# A nanobody against a bacterial CENP-V/GFA domain-containing protein

The nanobody covers a surface made of several loops, a few strand residues and a short helical stretch of its target, a bacterial CENP-V/GFA domain-containing protein. Phenylalanine, proline, valine and methionine side chains lie there alongside glutamates and exposed backbone groups.

Target sequence: MKFTGQCVCGGVTWTVDGEAVSQFYCHCRSCQKATSAPAVAIAIFPASDVAFSGQPASLSITGEEGAAARLYCAGCGTRVANKPGAEGFTELLAMFPPLCDSTDWFQPSMHLFYEESGIEVSDKLPKYLDMPEAFGGSGKTL

Starting nanobody: QVQLVETGGGLVQPGGSLRLSCTASGFTSRYNIMTWYRQAPGKQRELVAVIYTVVGKTNYTDSVRGRFTISRDNTKNMVYLQMNSLKPEDTAVYYCNVVGSESWGQGTQVTVSS

Structure prediction before any mutation:
Amino acid sequence: MKFTGQCVCGGVTWTVDGEAVSQFYCHCRSCQKATSAPAVAIAIFPASDVAFSGQPASLSITGEEGAAARLYCAGCGTRVANKPGAEGFTELLAMFPPLCDSTDWFQPSMHLFYEESGIEVSDKLPKYLDMPEAFGGSGKTL
Amino acid sequence: QVQLVETGGGLVQPGGSLRLSCTASGFTSRYNIMTWYRQAPGKQRELVAVIYTVVGKTNYTDSVRGRFTISRDNTKNMVYLQMNSLKPEDTAVYYCNVVGSESWGQGTQVTVSS
Repeated sequence: MKFTGQCVCGGVTWTVDGEAVSQFYCHCRSCQKATSAPAVAIAIFPASDVAFSGQPASLSITGEEGAAARLYCAGCGTRVANKPGAEGFTELLAMFPPLCDSTDWFQPSMHLFYEESGIEVSDKLPKYLDMPEAFGGSGKTL
Repeated sequence: QVQLVETGGGLVQPGGSLRLSCTASGFTSRYNIMTWYRQAPGKQRELVAVIYTVVGKTNYTDSVRGRFTISRDNTKNMVYLQMNSLKPEDTAVYYCNVVGSESWGQGTQVTVSS
């Protein structure tokens, strides 16, 4: 599948061409602070399936090389993607579906870090307290 | 929603091999990470193997690494677990699943005894 998106000012744009590895809502406190939103829609793609135009700036949360990094537009501050810091997953990008020009492709399967959530969500998706075991979490759901 | 059927279990001697199969139906684009779990008598269900199908990566719990191989059939929507060098401690009911699904199949019994 193929779709496009852009930051608020249009200075950073992207094309995604491929299948999502995973799609979910994240409720962790880090995501809440980074976006001022109670939860964040996320879709994970191979980095090779994502092409940026207008070079996004990068900010490492910990300052360590190879650590998780936030990609943003230096012109408007829009957070356009995240690089995961987990070993074996550095070739992936976390994209934010609401920034894309179309969102009807987004099919989340679950909520992550729901124990950190400040809101109640009544949909039928599984609500992991942290993460599935496949992601290194406990696998426990509400 | 997602329906999962496991086959291929049986009784085998220590050192033997089995190949488990999983057919999955009801898939949408939301389910691209496939797993095998096992549950031994009196124990909690544990993750054994993962395949991240979009990127083709695999991962395994330490006790099976090097002995078990998860794979998928590119022409059919099937997932396999090749189990080699089986030990009595591998005796369990084996379940396949997909990350983000709360649906489970009935599993397939693997028994390793002399």

All structures and binding outcomes here are computed predictions, and none comes from an assay. Residues are numbered sequentially along each chain, not by an antibody scheme. Every substitution is made in the binder, on the running best, which at first is the starting nanobody.

## Step 1: Arg30His and Tyr52Ile

Together, Arg30His in CDR1 and Tyr52Ile in CDR2 come out far behind in the prediction. Arg30 rests against the target's Gln107 and Ser109, whereas histidine only grazes that area. Ile52 still meets the target's Phe89 but lacks tyrosine's hydrogen bond to the Ala134 backbone. Other losses include the hydrogen bond from binder Tyr37 to target Glu133. Neither substitution can be blamed alone, and both are dropped.

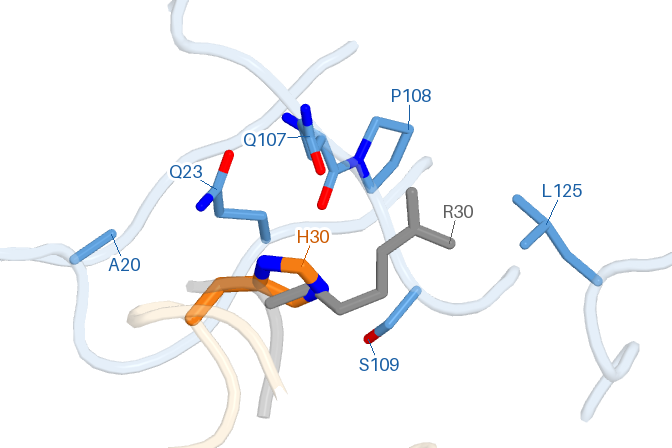
Arg30His near Gln23, Gln107 and Ser109, with the old side chain gray, the new one orange and target residues blue. Dashes in these pictures mark polar contacts in a single prediction; only those that persist from model to model count as bonds in the text.

## Step 2: Lys57Leu and Gly100Pro

Lys57Leu in CDR2 with Gly100Pro in CDR3 outperforms the starting design in silico. Position 57 gives up a salt bridge to the target's Glu91 and a hydrogen bond to its Gly88 backbone. Proline settles against target Ser109, Met110, Pro126 and Tyr128, which glycine only brushed, and binder Ser101 gains a backbone hydrogen bond to Tyr128. Some CDR1 contacts fade. Proline may both fill this patch and stiffen the loop, though the gain belongs to the pair. Both substitutions enter the running best.

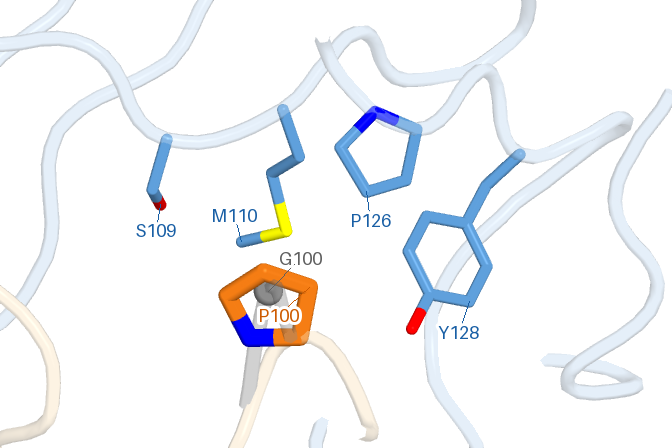
Gly100Pro beside target Ser109, Met110, Pro126 and Tyr128.

## Step 3: Tyr52Leu and Val55Glu

Combining Tyr52Leu and Val55Glu in CDR2 is expected to hurt badly. In the running best, Tyr52 lies against the target's Phe89 and Phe135, and Val55 against its Pro46. The variant cannot be placed reliably, so its contacts are unknown. Losing the aromatic ring, putting a charge by a nonpolar patch, or both could be responsible.

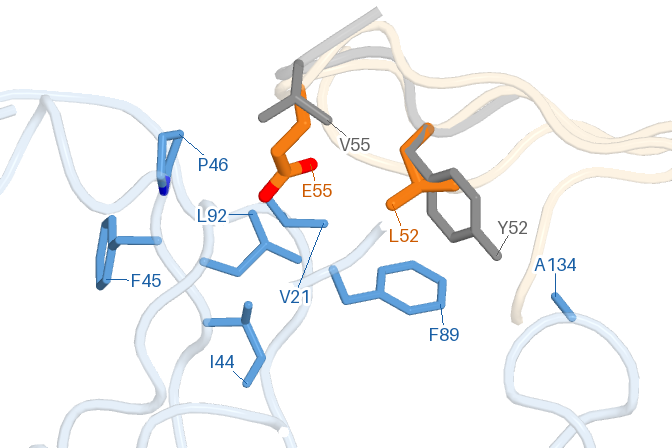
Tyr52Leu and Val55Glu laid onto the earlier pose, near target Pro46, Phe89 and Ala134.

## Step 4: Val55Gly

Val55Gly comes out about level in the prediction, and valine stays. Glycine loses touch with the target's Pro46, and the neighbouring binder Val54 loses its packing too. New contacts elsewhere, including binder Ile33 with target Val21 and binder Leu57 with target Leu92, may compensate.

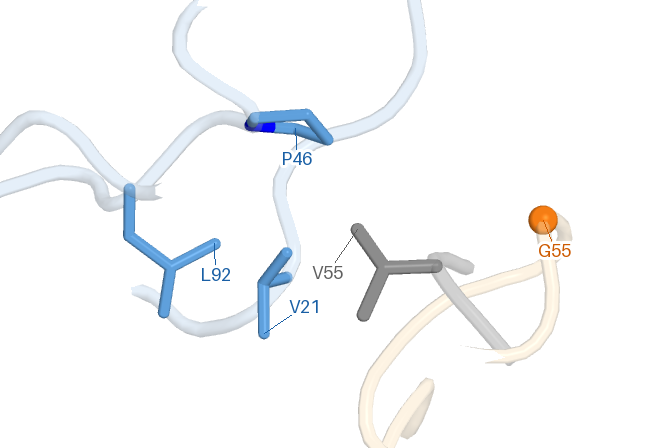
Val55Gly with target Val21, Pro46 and Leu92.

## Step 5: Ile33Met

Ile33Met in CDR1 underperforms by a wide margin in silico. Isoleucine sits against Phe135 in the target's helix, while the methionine variant has no dependable pose. Both side chains are hydrophobic, which suggests that the shorter, branched shape matters.

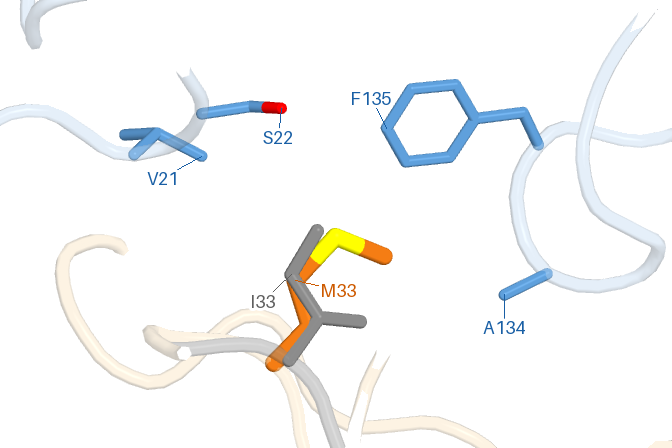
Ile33Met among target Val21, Ser22, Ala134 and Phe135.

## Step 6: Tyr52Phe

Tyr52Phe is expected to help, and it joins the running best. Removing the hydroxyl costs the hydrogen bond to the target's Ala134 backbone, but the ring stays against its Phe89 and Phe135, and binder Leu57 now rests on target Gly88. The ring seems to be the useful part. The hydrogen bond may not repay the cost of taking a polar group out of water.

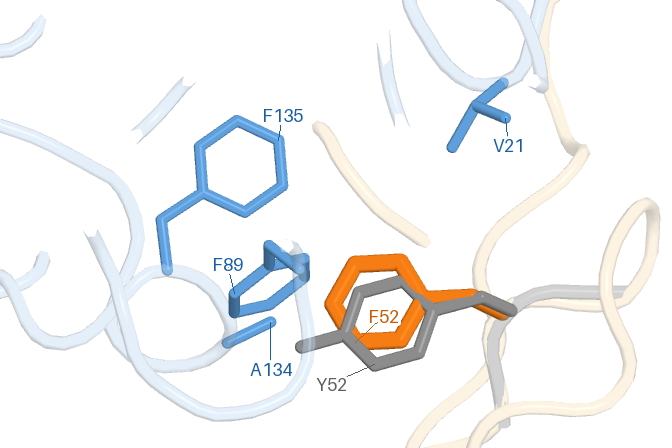
Tyr52Phe with target Phe89, Ala134 and Phe135.

## Step 7: Arg30Lys and Val99Leu

With Arg30Lys and Val99Leu, the design falls behind in the prediction. Position 30 had little contact to lose. In CDR3, valine touches the target's Met110 and Pro132, while leucine trades Met110 for Phe135. Binder Pro100 and Ser101 also let go of target Tyr128, and binder Phe52 leaves target Phe89. The longer leucine may displace CDR3, although its effect is not isolated.

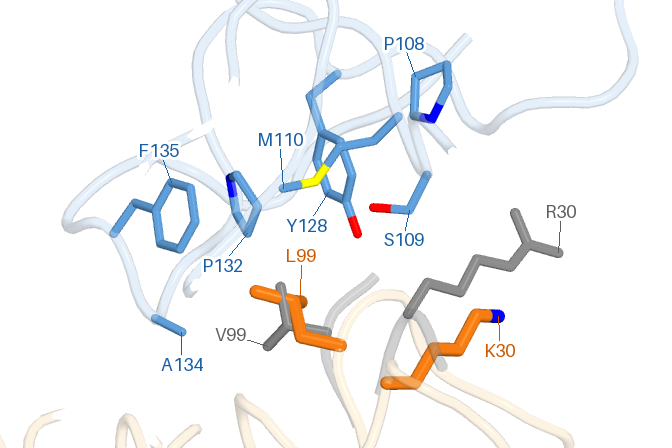
Val99Leu and Arg30Lys with target Ser109, Met110, Tyr128, Pro132 and Phe135.

## Step 8: Val99Phe

On its own, Val99Phe is expected to hurt severely. No trustworthy pose emerges. The space that valine occupies by the target's Met110 and Pro132 is probably too small for a ring.

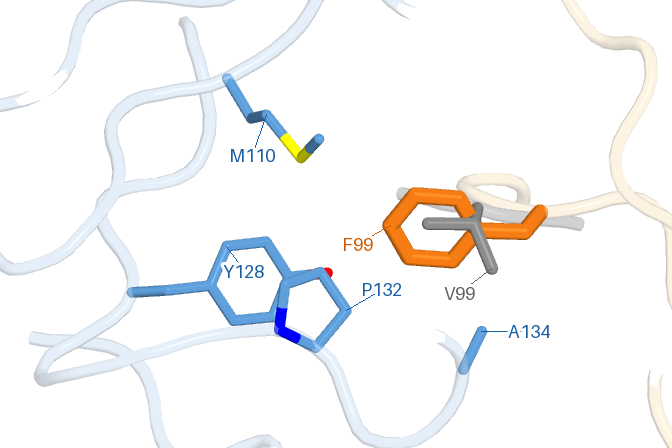
Val99Phe near target Met110, Tyr128 and Pro132.

## Step 9: Pro100Asn

The prediction puts Pro100Asn far behind the running best. Proline nestles against target Ser109, Met110, Pro126 and Tyr128, and with asparagine the nanobody's placement becomes uncertain. A polar amide plausibly suits this largely nonpolar patch poorly, and it also lacks proline's restraint on the backbone.

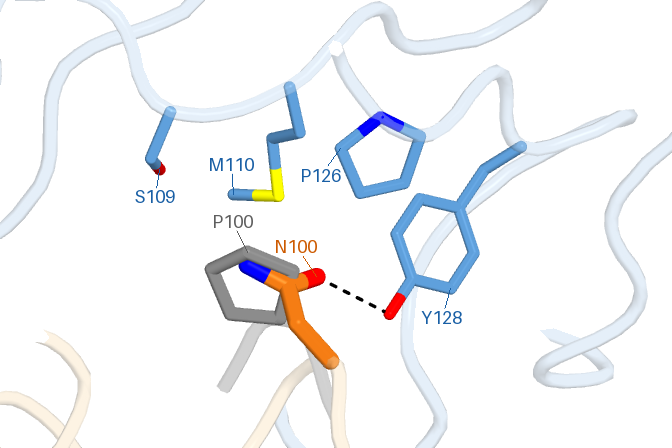
Pro100Asn beside target Ser109, Met110, Pro126 and Tyr128.

## Step 10: Ser29Asn and Val99Ile

Ser29Asn in CDR1 plus Val99Ile underperforms in silico. Asn29 only skims the target's Gln107. Ile99 keeps valine's partners and adds target Ala134 and Phe135, while binder Leu57 slips off target Gly88. The contacts do not clearly explain the result, though crowding at position 99 would agree with the leucine and phenylalanine variants.

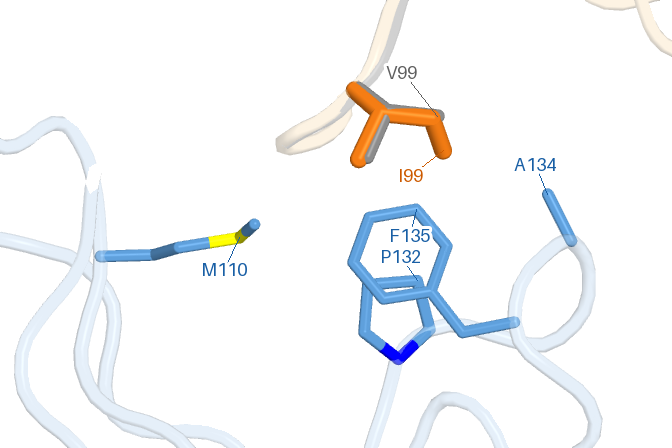
Val99Ile with target Met110, Pro132, Ala134 and Phe135.

## Step 11: Leu57Phe

Leu57Phe is expected to make little difference, so leucine remains. Both side chains lie against the target's loop at Gly88 and Phe89. There appears to be room for a ring here, but it finds no new partner.

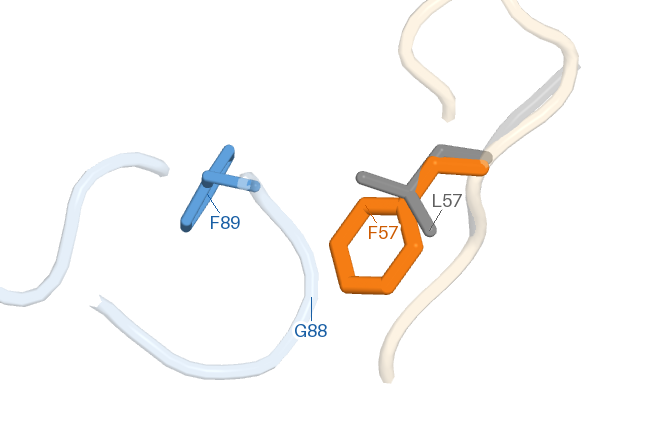
Leu57Phe next to target Gly88 and Phe89.

## Step 12: Phe52His and Pro100Tyr

Phe52His with Pro100Tyr underperforms heavily in silico, and the complex cannot be modelled with confidence. Histidine brings a more polar ring to the position facing target Phe89 and Phe135. Tyrosine is much bulkier than the proline that fits beside target Met110 and Tyr128. Either change could account for the loss.

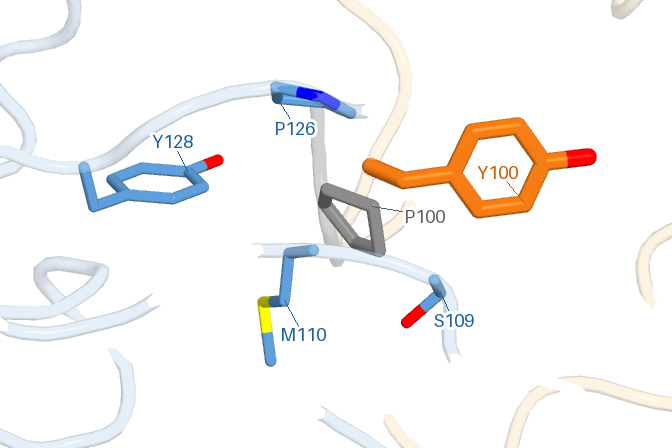
Pro100Tyr laid onto the earlier pose, with target Ser109, Met110, Pro126 and Tyr128.

## Step 13: Ser29Ala

The prediction is essentially unchanged by Ser29Ala, which is not kept. Neither serine nor alanine has a lasting contact with the target, so the hydroxyl seems dispensable in this design.

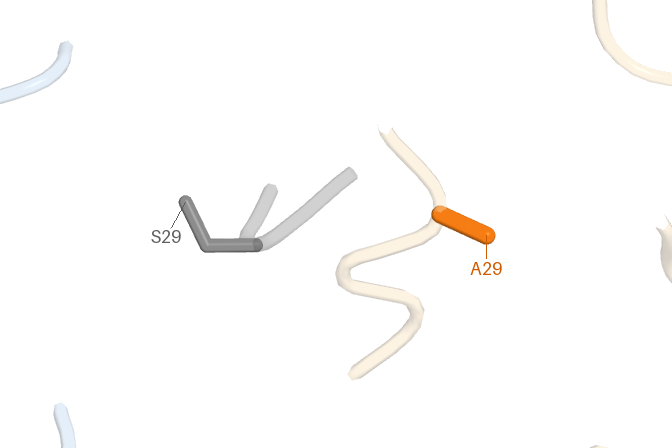
Ser29Ala, with the old binder laid onto the new pose and no target residue near enough to draw.

## Step 14: Leu57Arg and Pro100Gly

Leu57Arg and Pro100Gly together are expected to hurt. Arginine hydrogen bonds to the target's Gly88 backbone but leaves its Phe89. Glycine makes only glancing contact with the patch that proline filled, and binder Ser101 loses its hydrogen bond to target Tyr128. New packing by binder Arg30, Tyr31 and Glu102 apparently does not make up the difference. This roughly reverses step 2, again without separating the two positions.

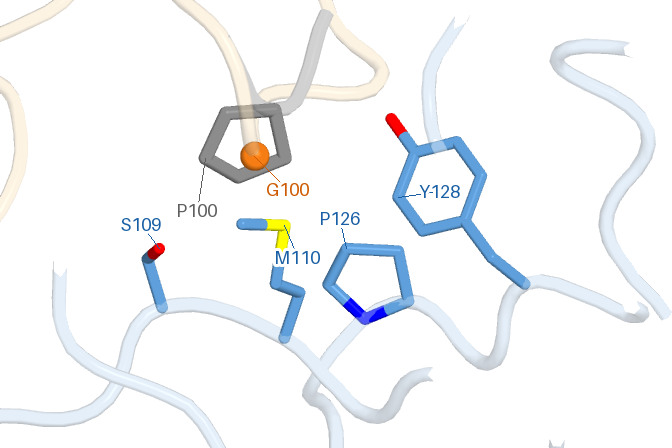
Pro100Gly beside target Ser109, Met110, Pro126 and Tyr128.

## Step 15: Asn32Phe

Asn32Phe in CDR1 lands far behind in the prediction. Asparagine hydrogen bonds to the backbone of target Ala20, which a phenylalanine side chain cannot do. The variant has no reliable pose, so the missing bond and the added bulk both remain possible causes.

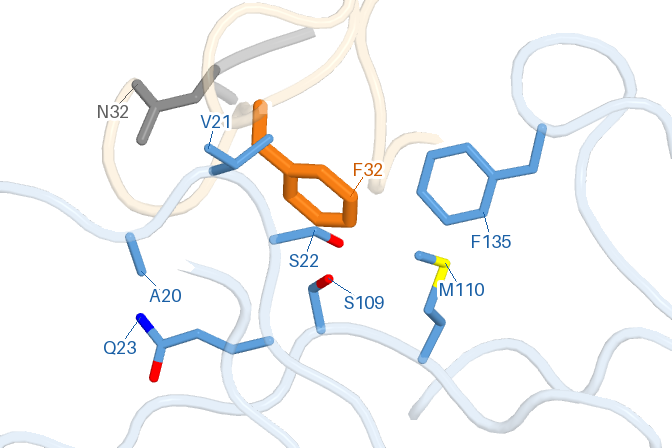
Asn32Phe laid onto the earlier pose, near target Ala20, Val21, Ser22 and Gln23.

## Step 16: Val54Phe

In silico, Val54Phe in CDR2 greatly underperforms the running best. Valine tucks against the target's Glu19, Val21 and Pro46, and no convincing placement is found with phenylalanine. The ring is probably too large for that site.

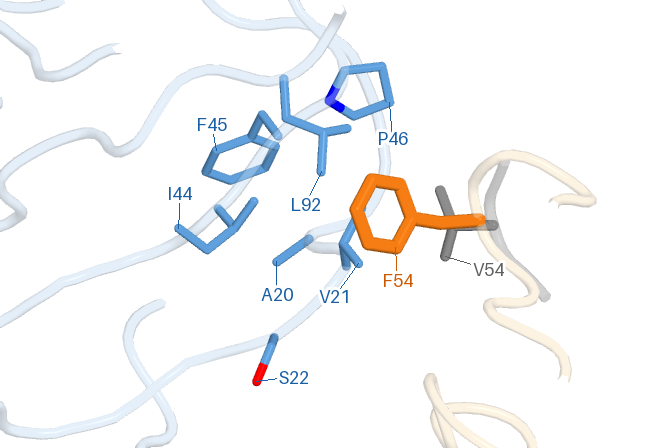
Val54Phe laid onto the earlier pose, near target Val21, Ile44, Pro46 and Leu92.

## The resulting design

The best design overall is that of step 6, carrying Tyr52Phe, Lys57Leu and Gly100Pro. It comes out far ahead of the starting nanobody in the prediction, with a confidently modelled interface.

Final sequence: QVQLVETGGGLVQPGGSLRLSCTASGFTSRYNIMTWYRQAPGKQRELVAVIFTVVGLTNYTDSVRGRFTISRDNTKNMVYLQMNSLKPEDTAVYYCNVVPSESWGQGTQVTVSS

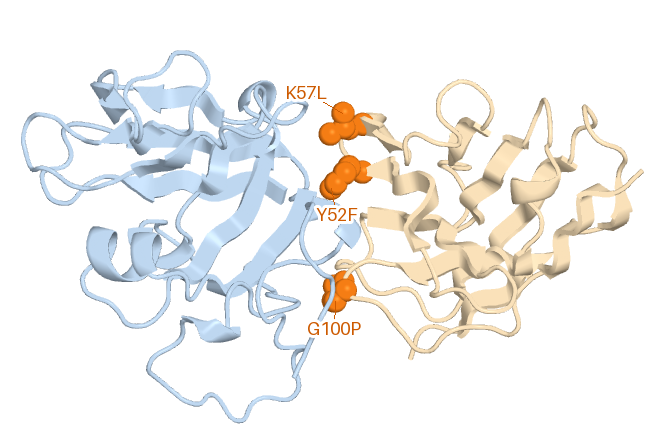
The whole final complex, with the target pale blue, the binder pale orange and the side chains changed by Tyr52Phe, Lys57Leu and Gly100Pro as orange spheres.

## What this target wants from a binder

The predictions favor closely fitting nonpolar side chains. Binder position 52 does best with phenylalanine against target Phe89 and Phe135. Position 100 does best with proline against target Ser109, Met110, Pro126 and Tyr128, accompanied by a backbone hydrogen bond from binder Ser101. Compact, branched residues are preferred at binder Ile33, Val54 and Val99.

The modelled interface also keeps hydrogen bonds from binder Asn32 to the target's Ala20 backbone and from framework Tyr37 to its Glu133. Binder Leu47 and Val50 lean on the target's helix, though they and Tyr37 are never varied. There is some latitude elsewhere in the binder: position 57 accepts leucine or phenylalanine, 55 tolerates glycine, and 29 tolerates alanine.

The predictions disfavor phenylalanine at binder positions 32, 54 and 99, methionine at 33 and asparagine at 100. On the weaker evidence of paired substitutions, they also argue against aliphatic residues or histidine at 52, glutamate at 55, glycine or tyrosine at 100, and even modest enlargement at 99. Fit appears to matter more on this surface than extra contacts or hydrogen bonds.